# Recognition of ribosome-binding factor A by a helical minibinder

A leucine projecting from a strand of ribosome-binding factor A offered a hydrophobic knob around which a binder could gather its side chains. The target came from a bacterium of the candidate phyla, and the sequence used may represent a single domain. Its partner was a helical minibinder of 93 residues.

Target sequence: MSTRQEKVNSLIQQLISQHLVEDKPEGITGLVTVTAVDVSGDLEHAKIFFSSLGQDPQDVLEILKKNIYEIQGVLYNKLEMKKVPRIAFISDSSGEYAEYISKVLKKLHGD

Starting binder: SKERVEKLARNQYEELKNQLGNDSVRSLISKDDIERLERLFELSEKALKAAKEGSDEVKGILKQIKEVVEKVELPFIKAFFTFFLKLMVEYAQ

Predicted structure:
Amino acid sequence: MSTRQEKVNSLIQQLISQHLVEDKPEGITGLVTVTAVDVSGDLEHAKIFFSSLGQDPQDVLEILKKNIYEIQGVLYNKLEMKKVPRIAFISDSSGEYAEYISKVLKKLHGD
Amino acid sequence: SKERVEKLARNQYEELKNQLGNDSVRSLISKDDIERLERLFELSEKALKAAKEGSDEVKGILKQIKEVVEKVELPFIKAFFTFFLKLMVEYAQ
């Protein structure tokens, strides 16, 4: 993963995390934290992995999906890039998250 | 950028602390992890203060936070403080 992708991942994680704390979507009753961001190499798409406590992750996912345009708008307004990645939320209880984490650990530790 | 990162680190930690007043959230956390969280809150306050003051103690405090996080049982708390540590590394630079 390039340094540019790492900086974009970090900034997206910060902006979404800030939004979730300051302007929490209606219906979220438990805790939600962004666990990872995986932006594509062309910066067109970003996977937003999240974890929840005190609320069913599938219920949280549906609330995040209902609010996706507002959250996408936060990135559009604050990211200050020509291209703003299109986001998708993925629960950290999914197989897709497990596969992503395995790949990240191999890069960080084995290299 | 530094001011923004510090604000987010503090807001994250304060949100978690506030939610521990919610019985439905607190009941999901073991007694051992509650004690670990109390230690993590104490260390997080010290880390934020040390970083704001430019103290070289920050690195040692973040190491202590990492050691407590490694013992945490609940994956959510591990993930939460992993992000907090990333923010603190960025803020302390």
């Amino acid at each position: 993963m390039s340094t540019r992708q790492e900086k974009v991942n970090s900034l997206i994680q910060q902006l979404i995390s800030q939004h979730l704390v300051e302007d929490k979507p209606e219906g979220i009753t438990g805790l939600v934290t962004v666990t990872a961001v995986d932006v594509s190499g062309d910066l067109e798409h970003a996977k937003i992995f999240f974890s929840s406590l005190g609320q069913d992750p599938q219920d949280v996912l549906e609330i995040l999906k209902k609010n996706i345009y507002e959250i996408q708008g936060v990135l559009y307004n604050k990211l200050e890039m020509k291209k703003v990645p299109r986001i998708a939320f993925i629960s950290d209880s999914s197989g897709e998250y497990a596969e992503y984490i395995s790949k990240v650990l191999k890069k960080l530790h084995g290299d | 950028s530094k001011e923004r990162v510090e604000k987010l680190a503090r807001n994250q930690y304060e949100e978690l602390k506030n939610q521990l007043g919610n019985d439905s959230v607190r009941s999901l956390i073991s007694k051992d992890d509650i004690e670990r969280l109390e230690r993590l809150f104490e260390l997080s306050e010290k880390a934020l203060k040390a970083a704001k003051e430019g103290s070289d103690e920050v690195k040692g405090i973040l190491k202590q936070i990492k050691e407590v996080v490694e013992k945490v049982e609940l994956p959510f708390i591990k993930a939460f403080f992993t992000f907090f540590l990333k923010l603190m590394v960025e803020y302390a630079q």

That leucine, L53, was met by binder residues including L28, I29, L74 and F76. Nearby, the binder's first and fifth helices lay against the target helix bearing Q14, S17 and V21, while binder K7 and E15 formed salt bridges with target E22 and K24.

All structures and effects described here came from comparing computed models, and none was measured. Each mutant was made from, and judged against, the best design so far, called the incumbent.

## Q12N and L87F

With Q12N and L87F, the binder's predicted hold on the target loosened greatly. Q12, on the first helix, had grazed target S17, V21 and T33, while L87, on the fifth, had rested against target Q14. The mutant could not be placed reliably on the target, so the effects of the shorter amide and the bulkier ring remained unresolved.

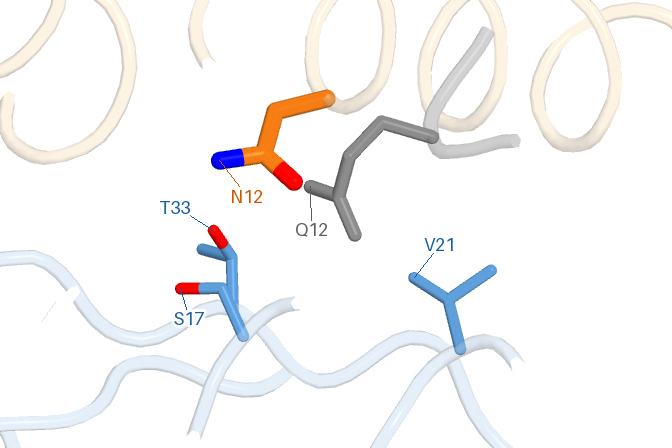
Binder Q12N beside target S17, V21 and T33, with the old side chain in gray, the new in orange and target residues in blue. The close-ups each come from a single predicted structure, whose polar contacts are dashed; the text counts only contacts that most of the models share.

## F76V, F83Y and E90R

For the F76V, F83Y and E90R mutant, modelled affinity fell far below the incumbent's. All three positions lay on the fifth helix. F76 had covered target strand residues L31 to T33 and S51 to L53, F83 had lain against target Q13, Q14 and S17, and E90 had hydrogen-bonded to target Q14. No dependable binding geometry emerged, and the lost ring, the added hydroxyl or the reversed charge could each have contributed.

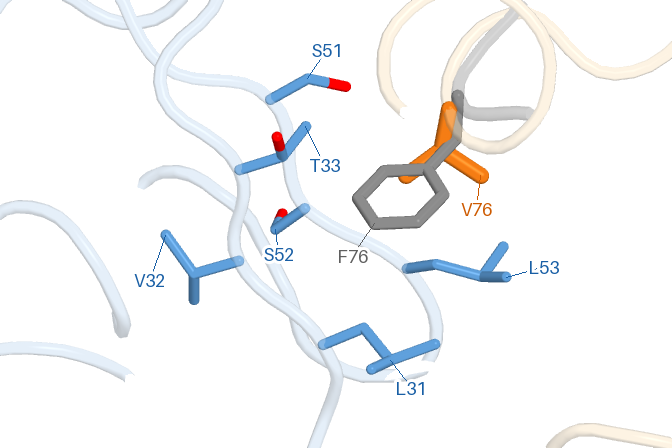
Binder F76V, overlaid on the earlier design's pose, with target L31, V32, T33, S51, S52 and L53.

## E35K

Predicted affinity for the E35K mutant went up, and it became the incumbent. Neither the glutamate nor the lysine, on the third helix, made a persistent contact with the target. The charge reversal may have altered the binder's own electrostatics, but the contacts did not explain the gain.

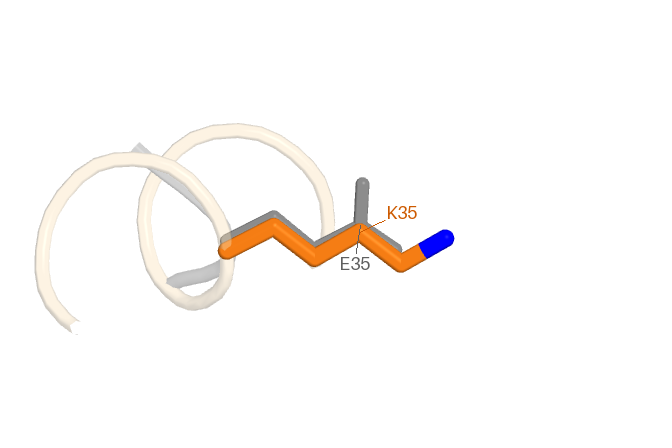
Binder E35K, with no target residue near enough to be drawn.

## V25Y and F76Q

With V25Y and F76Q, the computed grip on the target slackened severely. V25, on the second helix, had shared target L53 with F76. The pair put a large ring in place of a compact side chain and a polar amide in place of a broad nonpolar face. Either could have disturbed the packing around that leucine, but the modelled arrangement was too uncertain to tell.

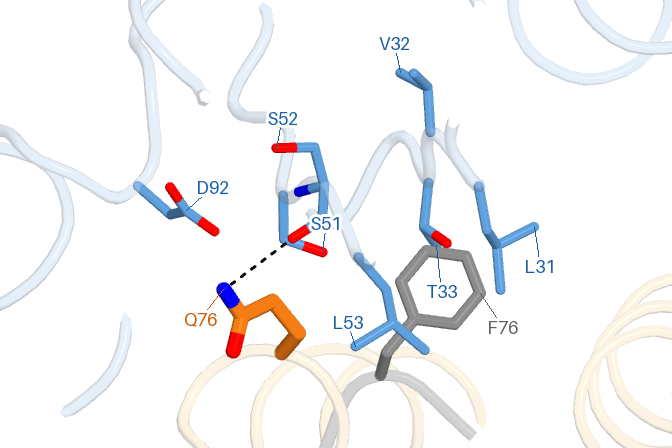
Binder F76Q among target L31 to T33, S51 to L53 and D92.

## N11L and L85I

For the N11L and L85I mutant, expected affinity rose relative to the incumbent, and both mutations were kept. On the first helix, N11 had touched target V21, whereas leucine reached both V21 and E22. Position 85, on the fifth helix, had no lasting target contact before or after. Better nonpolar coverage of the target helix was a plausible cause, although the mutations were not separated.

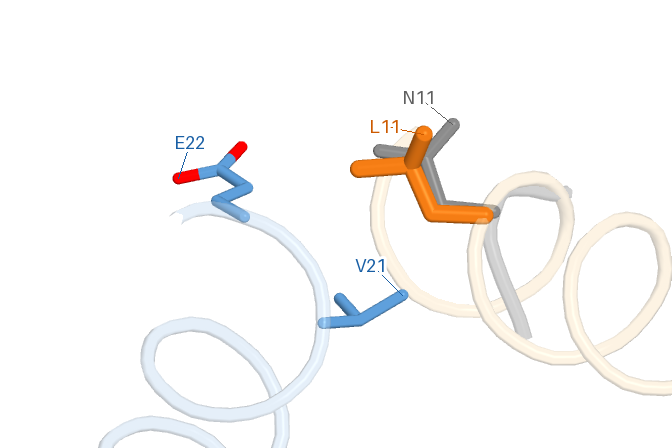
Binder N11L beside target V21 and E22.

## F76Y

Predicted affinity for the F76Y mutant went down, so phenylalanine stayed. Tyrosine met the same target residues, L31 to T33 and S51 to L53, and no lost contact accounted for the decline. Its hydroxyl may have been crowded, or partly stripped of water without a hydrogen bond in return.

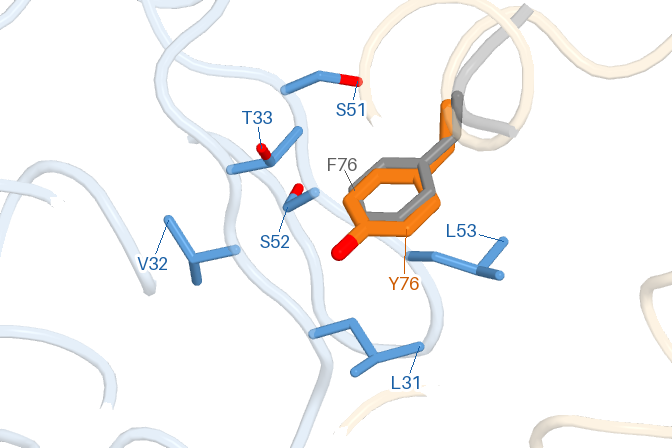
Binder F76Y against target L31, V32, T33, S51, S52 and L53.

## Q12W and F76S

With Q12W and F76S, the modelled hold weakened sharply. Tryptophan settled onto target S17, V21 and T33, which glutamine had only brushed, but serine at 76 kept just L53 of the target's strand patch. Binder L8 also lost target S17, and binder L11 lost target V21. Uncovering the strands was probably costly, and the indole may also have displaced the first helix.

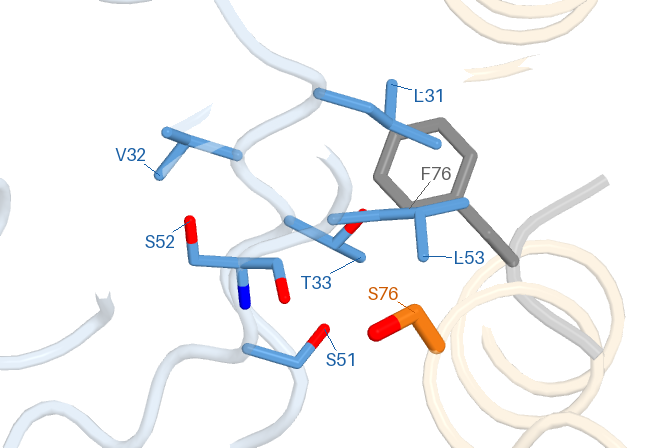
Binder F76S facing target L31 to T33 and S51 to L53.

## V89I

For the V89I mutant, computed affinity stayed about level with the incumbent's, and the mutation was not adopted. Neither side chain at this fifth-helix position engaged the target consistently, so the extra carbon apparently had nothing to cover.

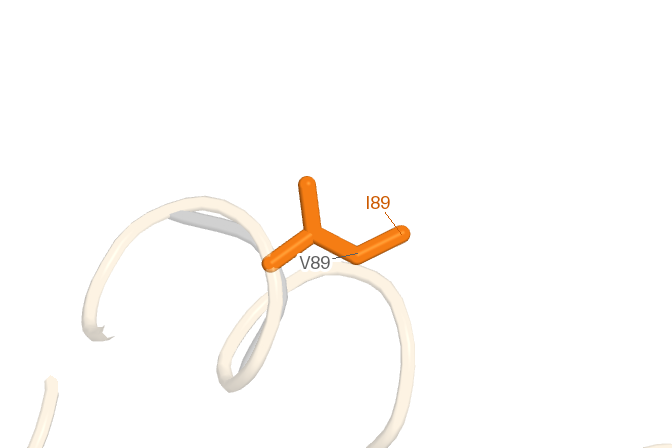
Binder V89I, with no target residue within drawing range.

## K46R and L74H

Predicted affinity for the K46R and L74H mutant went up, making it the new incumbent. Position 46, on the third helix, remained out of regular contact, and histidine at loop position 74 only skimmed target L53, where leucine had packed. Elsewhere, binder Q12, L16 and P75 gained contacts with target V21, L31 and S94, respectively, while binder L28 lost target L53 and binder F76 lost target V32. The benefit may have come from this reseating, which could not be assigned to either mutation.

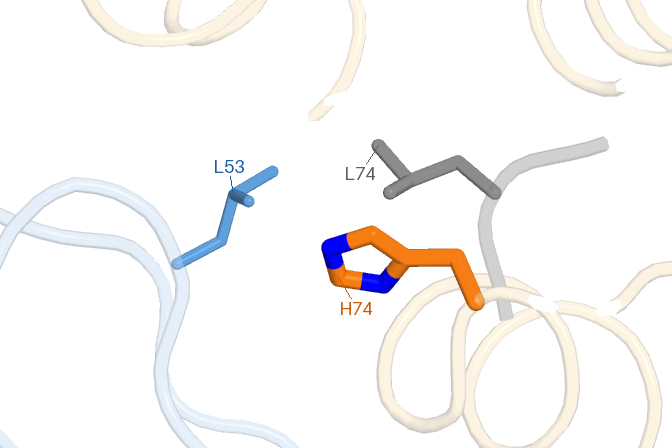
Binder L74H next to target L53.

## Q12Y and Q19A

With Q12Y and Q19A, the binder's expected hold became much looser. Tyrosine kept the contact with target V21. Farther along the first helix, Q19 had been hydrogen-bonded to the backbone of target T29 and had leaned on G30, and alanine exchanged these for target L31. Binder L28 and F76 recovered their lost contacts, but binder P75 and F80 parted from target S94 and L31. Both the bulk at 12 and the missing hydrogen bond were possible causes at this stage.

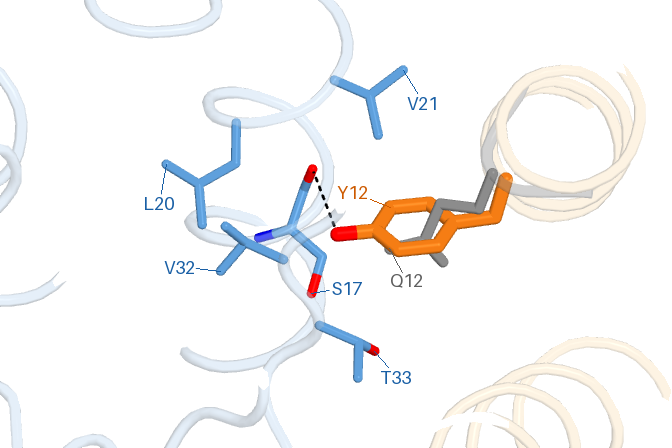
Binder Q12Y amid target S17, L20, V21, V32 and T33.

## Q19M and F83M

For the Q19M and F83M mutant, predicted affinity fell steeply against the incumbent. M19 lay along target G30 and L31 without the hydrogen bond to T29. M83 retained target Q13 but gave up Q14 and S17, and binder L87 also left target Q14. A new hydrogen bond from binder E90 to target S10 did not make up the difference. A flexible chain may have covered the target helix less well than a flat ring, though its share of the loss was unknown.

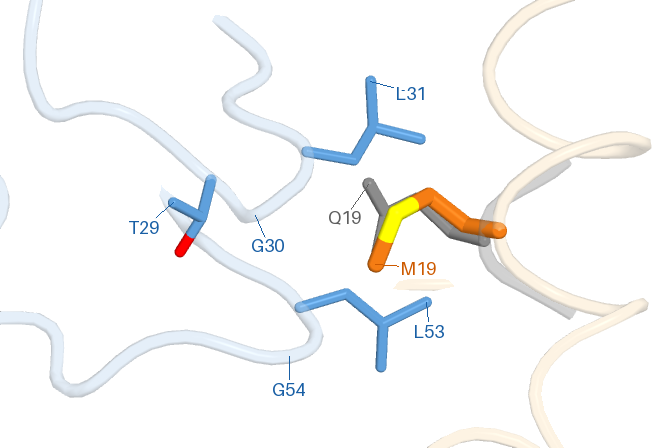
Binder Q19M near target T29, G30, L31, L53 and G54.

## E15N and L20I

Computed affinity for the E15N and L20I mutant went down. On the first helix, E15 had paired with target K24 and rested on L31, while the shorter, neutral asparagine scarcely reached target V21 and L31. Position 20 stayed at the fringe of target L53. Binder L16 and Q19 lost their contacts along target T29 to L31, although binder L28 and F76 regained theirs with L53 and V32. The pattern suggested that the salt bridge had helped to seat this end of the helix.

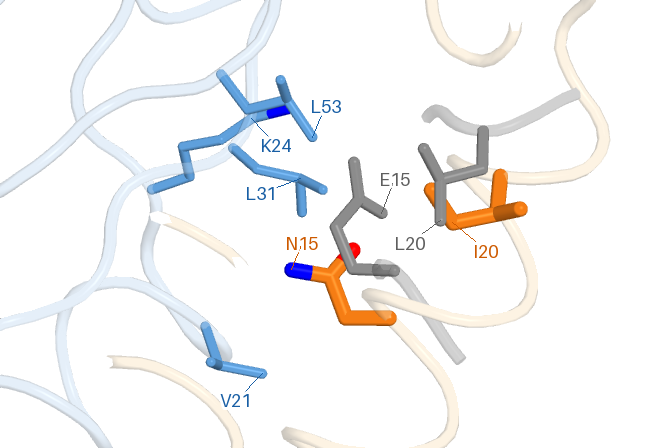
Binder E15N and L20I with target V21, K24, L31 and L53.

## K66A

With K66A, the predicted hold on the target loosened. K66, on the fourth helix, had sat near the like charge of target K106. Alanine removed that pairing and met target L105, while binder L62, K63 and V69 reached target L108, H109 and I101. However, binder Q12 and P75 lost target V21 and S94. The new contacts may have been too light to repay the disturbance of the established interface.

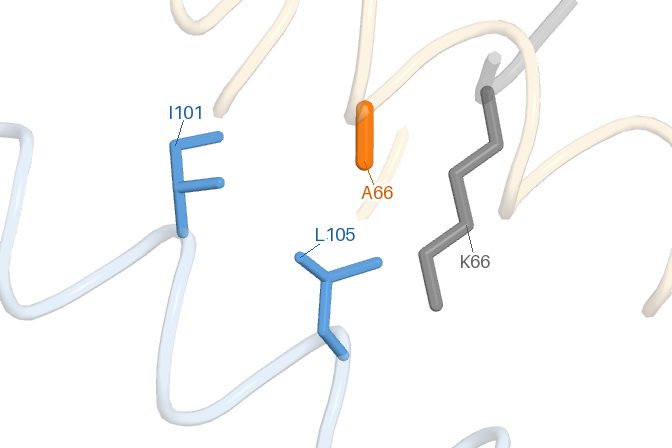
Binder K66A beside target I101 and L105.

## L11G

For the L11G mutant, modelled affinity fell below the incumbent's. Leucine had covered target V21 and E22, whereas glycine made only glancing contact with V21, and the neighboring binder Q12 lost that valine too. The result supported a role for nonpolar bulk at 11, although glycine could also have destabilized the helix.

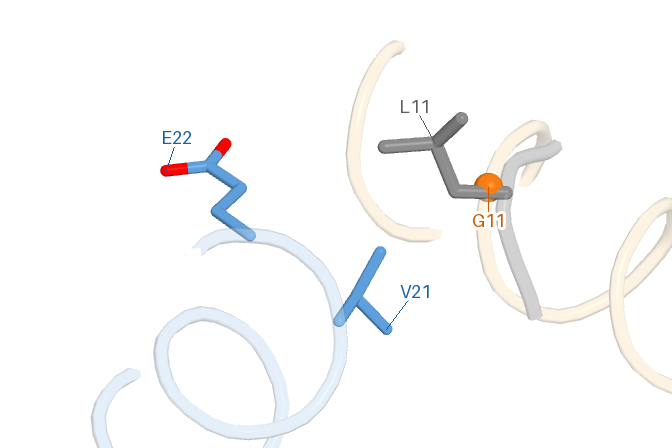
Binder L11G opposite target V21 and E22.

## Q12V

Predicted affinity for the Q12V mutant declined. Glutamine had packed against target V21, which the shorter valine hardly reached. Binder P75 lost target S94, while binder F76 regained target V32. Reach and an unbranched stem seemed to matter more here than hydrophobicity.

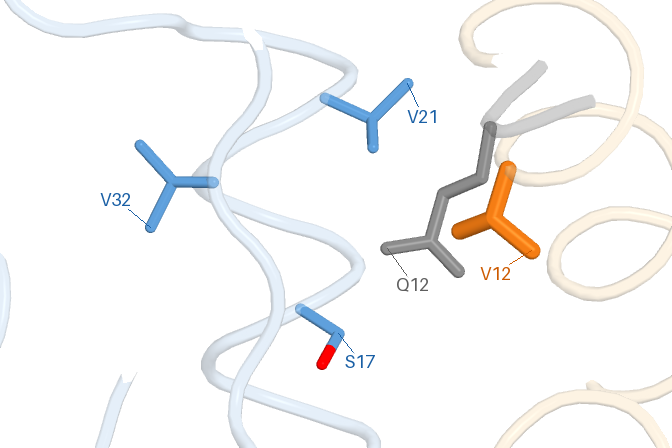
Binder Q12V near target S17, V21 and V32.

## L11I, L20F and F76Q

With L11I, L20F and F76Q, the computed hold weakened greatly. I11 kept target V21 but not E22, and F20 lost the faint contact with target L53. Q76 met only target S51 and D92, leaving L31 and L53. Along the first helix, the K7 salt bridge to target E22 disappeared, as did the contacts of L8 and Q12 with target Q18 and V21. The damage was too widespread to assign, but it fitted the poor showing of every mutant lacking F76.

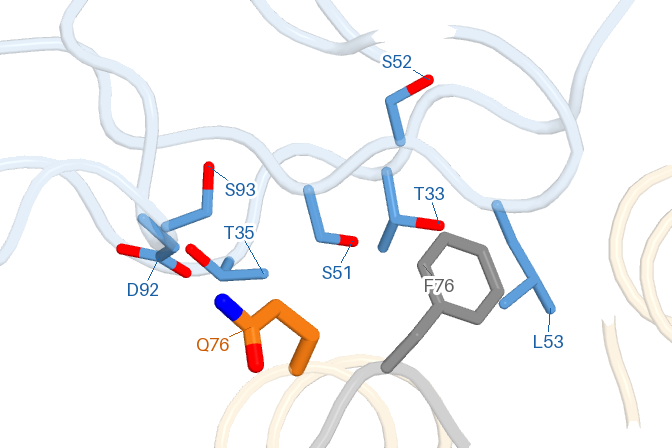
Binder F76Q with target T33, T35, S51 to L53, D92 and S93.

## Q19A

For the Q19A mutant, expected affinity stayed roughly level, and the incumbent was retained. Alanine traded the hydrogen bond to target T29 and the contact with G30 for packing against L31, with the same distant shifts seen when it accompanied Q12Y. The hydrogen bond therefore appeared replaceable, and the earlier large loss pointed to tyrosine at 12, alone or in that combination.

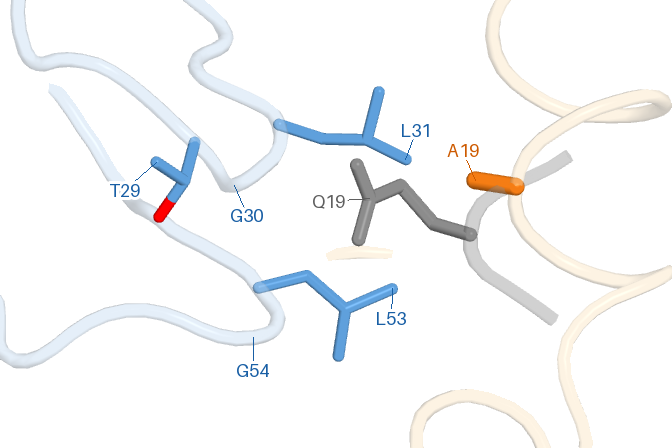
Binder Q19A beside target T29, G30, L31, L53 and G54.

## K59M, K66A and V89I

Predicted affinity for the K59M, K66A and V89I mutant went up, and all three mutations were adopted. M59 on the fourth helix and I89 on the fifth, both at previously unengaged positions, converged on target L108. A66 fitted against target I101 and L105, and binder L62, K63 and V69 again reached that helix, this time without displacing binder Q12 or P75.

K66A alone had been unfavorable, and V89I neutral in an earlier incumbent. The three may have cooperated to complete a hydrophobic patch, but K59M was never examined alone and could have supplied much of the gain.

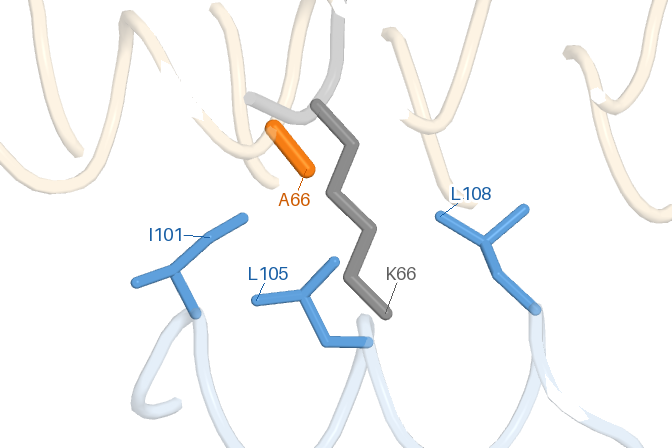
Binder K66A with target I101, L105 and L108.

## The resulting design

This last mutant was the best overall, with a confidently modelled interface and predicted binding far better than at the start. It carried N11L, E35K, K46R, K59M, K66A, L74H, L85I and V89I.

Final binder: SKERVEKLARLQYEELKNQLGNDSVRSLISKDDIKRLERLFELSERALKAAKEGSDEVMGILKQIAEVVEKVEHPFIKAFFTFFIKLMIEYAQ

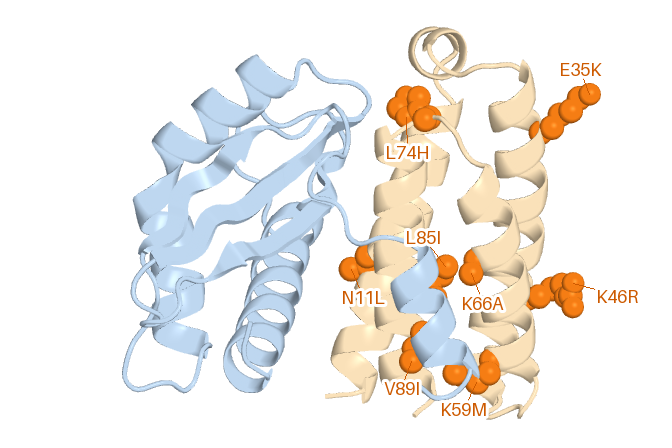
The whole final complex, with the target in pale blue, the binder in pale orange and side chains that differ from the start as orange spheres.

## What the target favored

The predictions most consistently favored phenylalanine at binder position 76, spread over target L31, T33 and S51 to L53. Even tyrosine was worse, and every mutant with a smaller residue there fared very poorly, though always alongside other mutations.

Along the target helix from Q13 to E22, the preferred binder had leucine at 11, glutamine at 12 and, on less direct evidence, phenylalanine at 83. Binder K7 and E15 supplied complementary charges for target E22 and K24, while position 19 accepted either glutamine or alanine. Against target I101, V104, L105 and L108, the models favored a continuous nonpolar face built from binder M59, L62, A66, V69, I85 and I89.

The predictions argued against glycine at 11, valine or an aromatic ring at 12, alanine at 66 without its nonpolar partners, and probably loss of the charge at 15. New hydrophobic contacts seemed most useful when they extended the interface while leaving F76 and the first helix seated.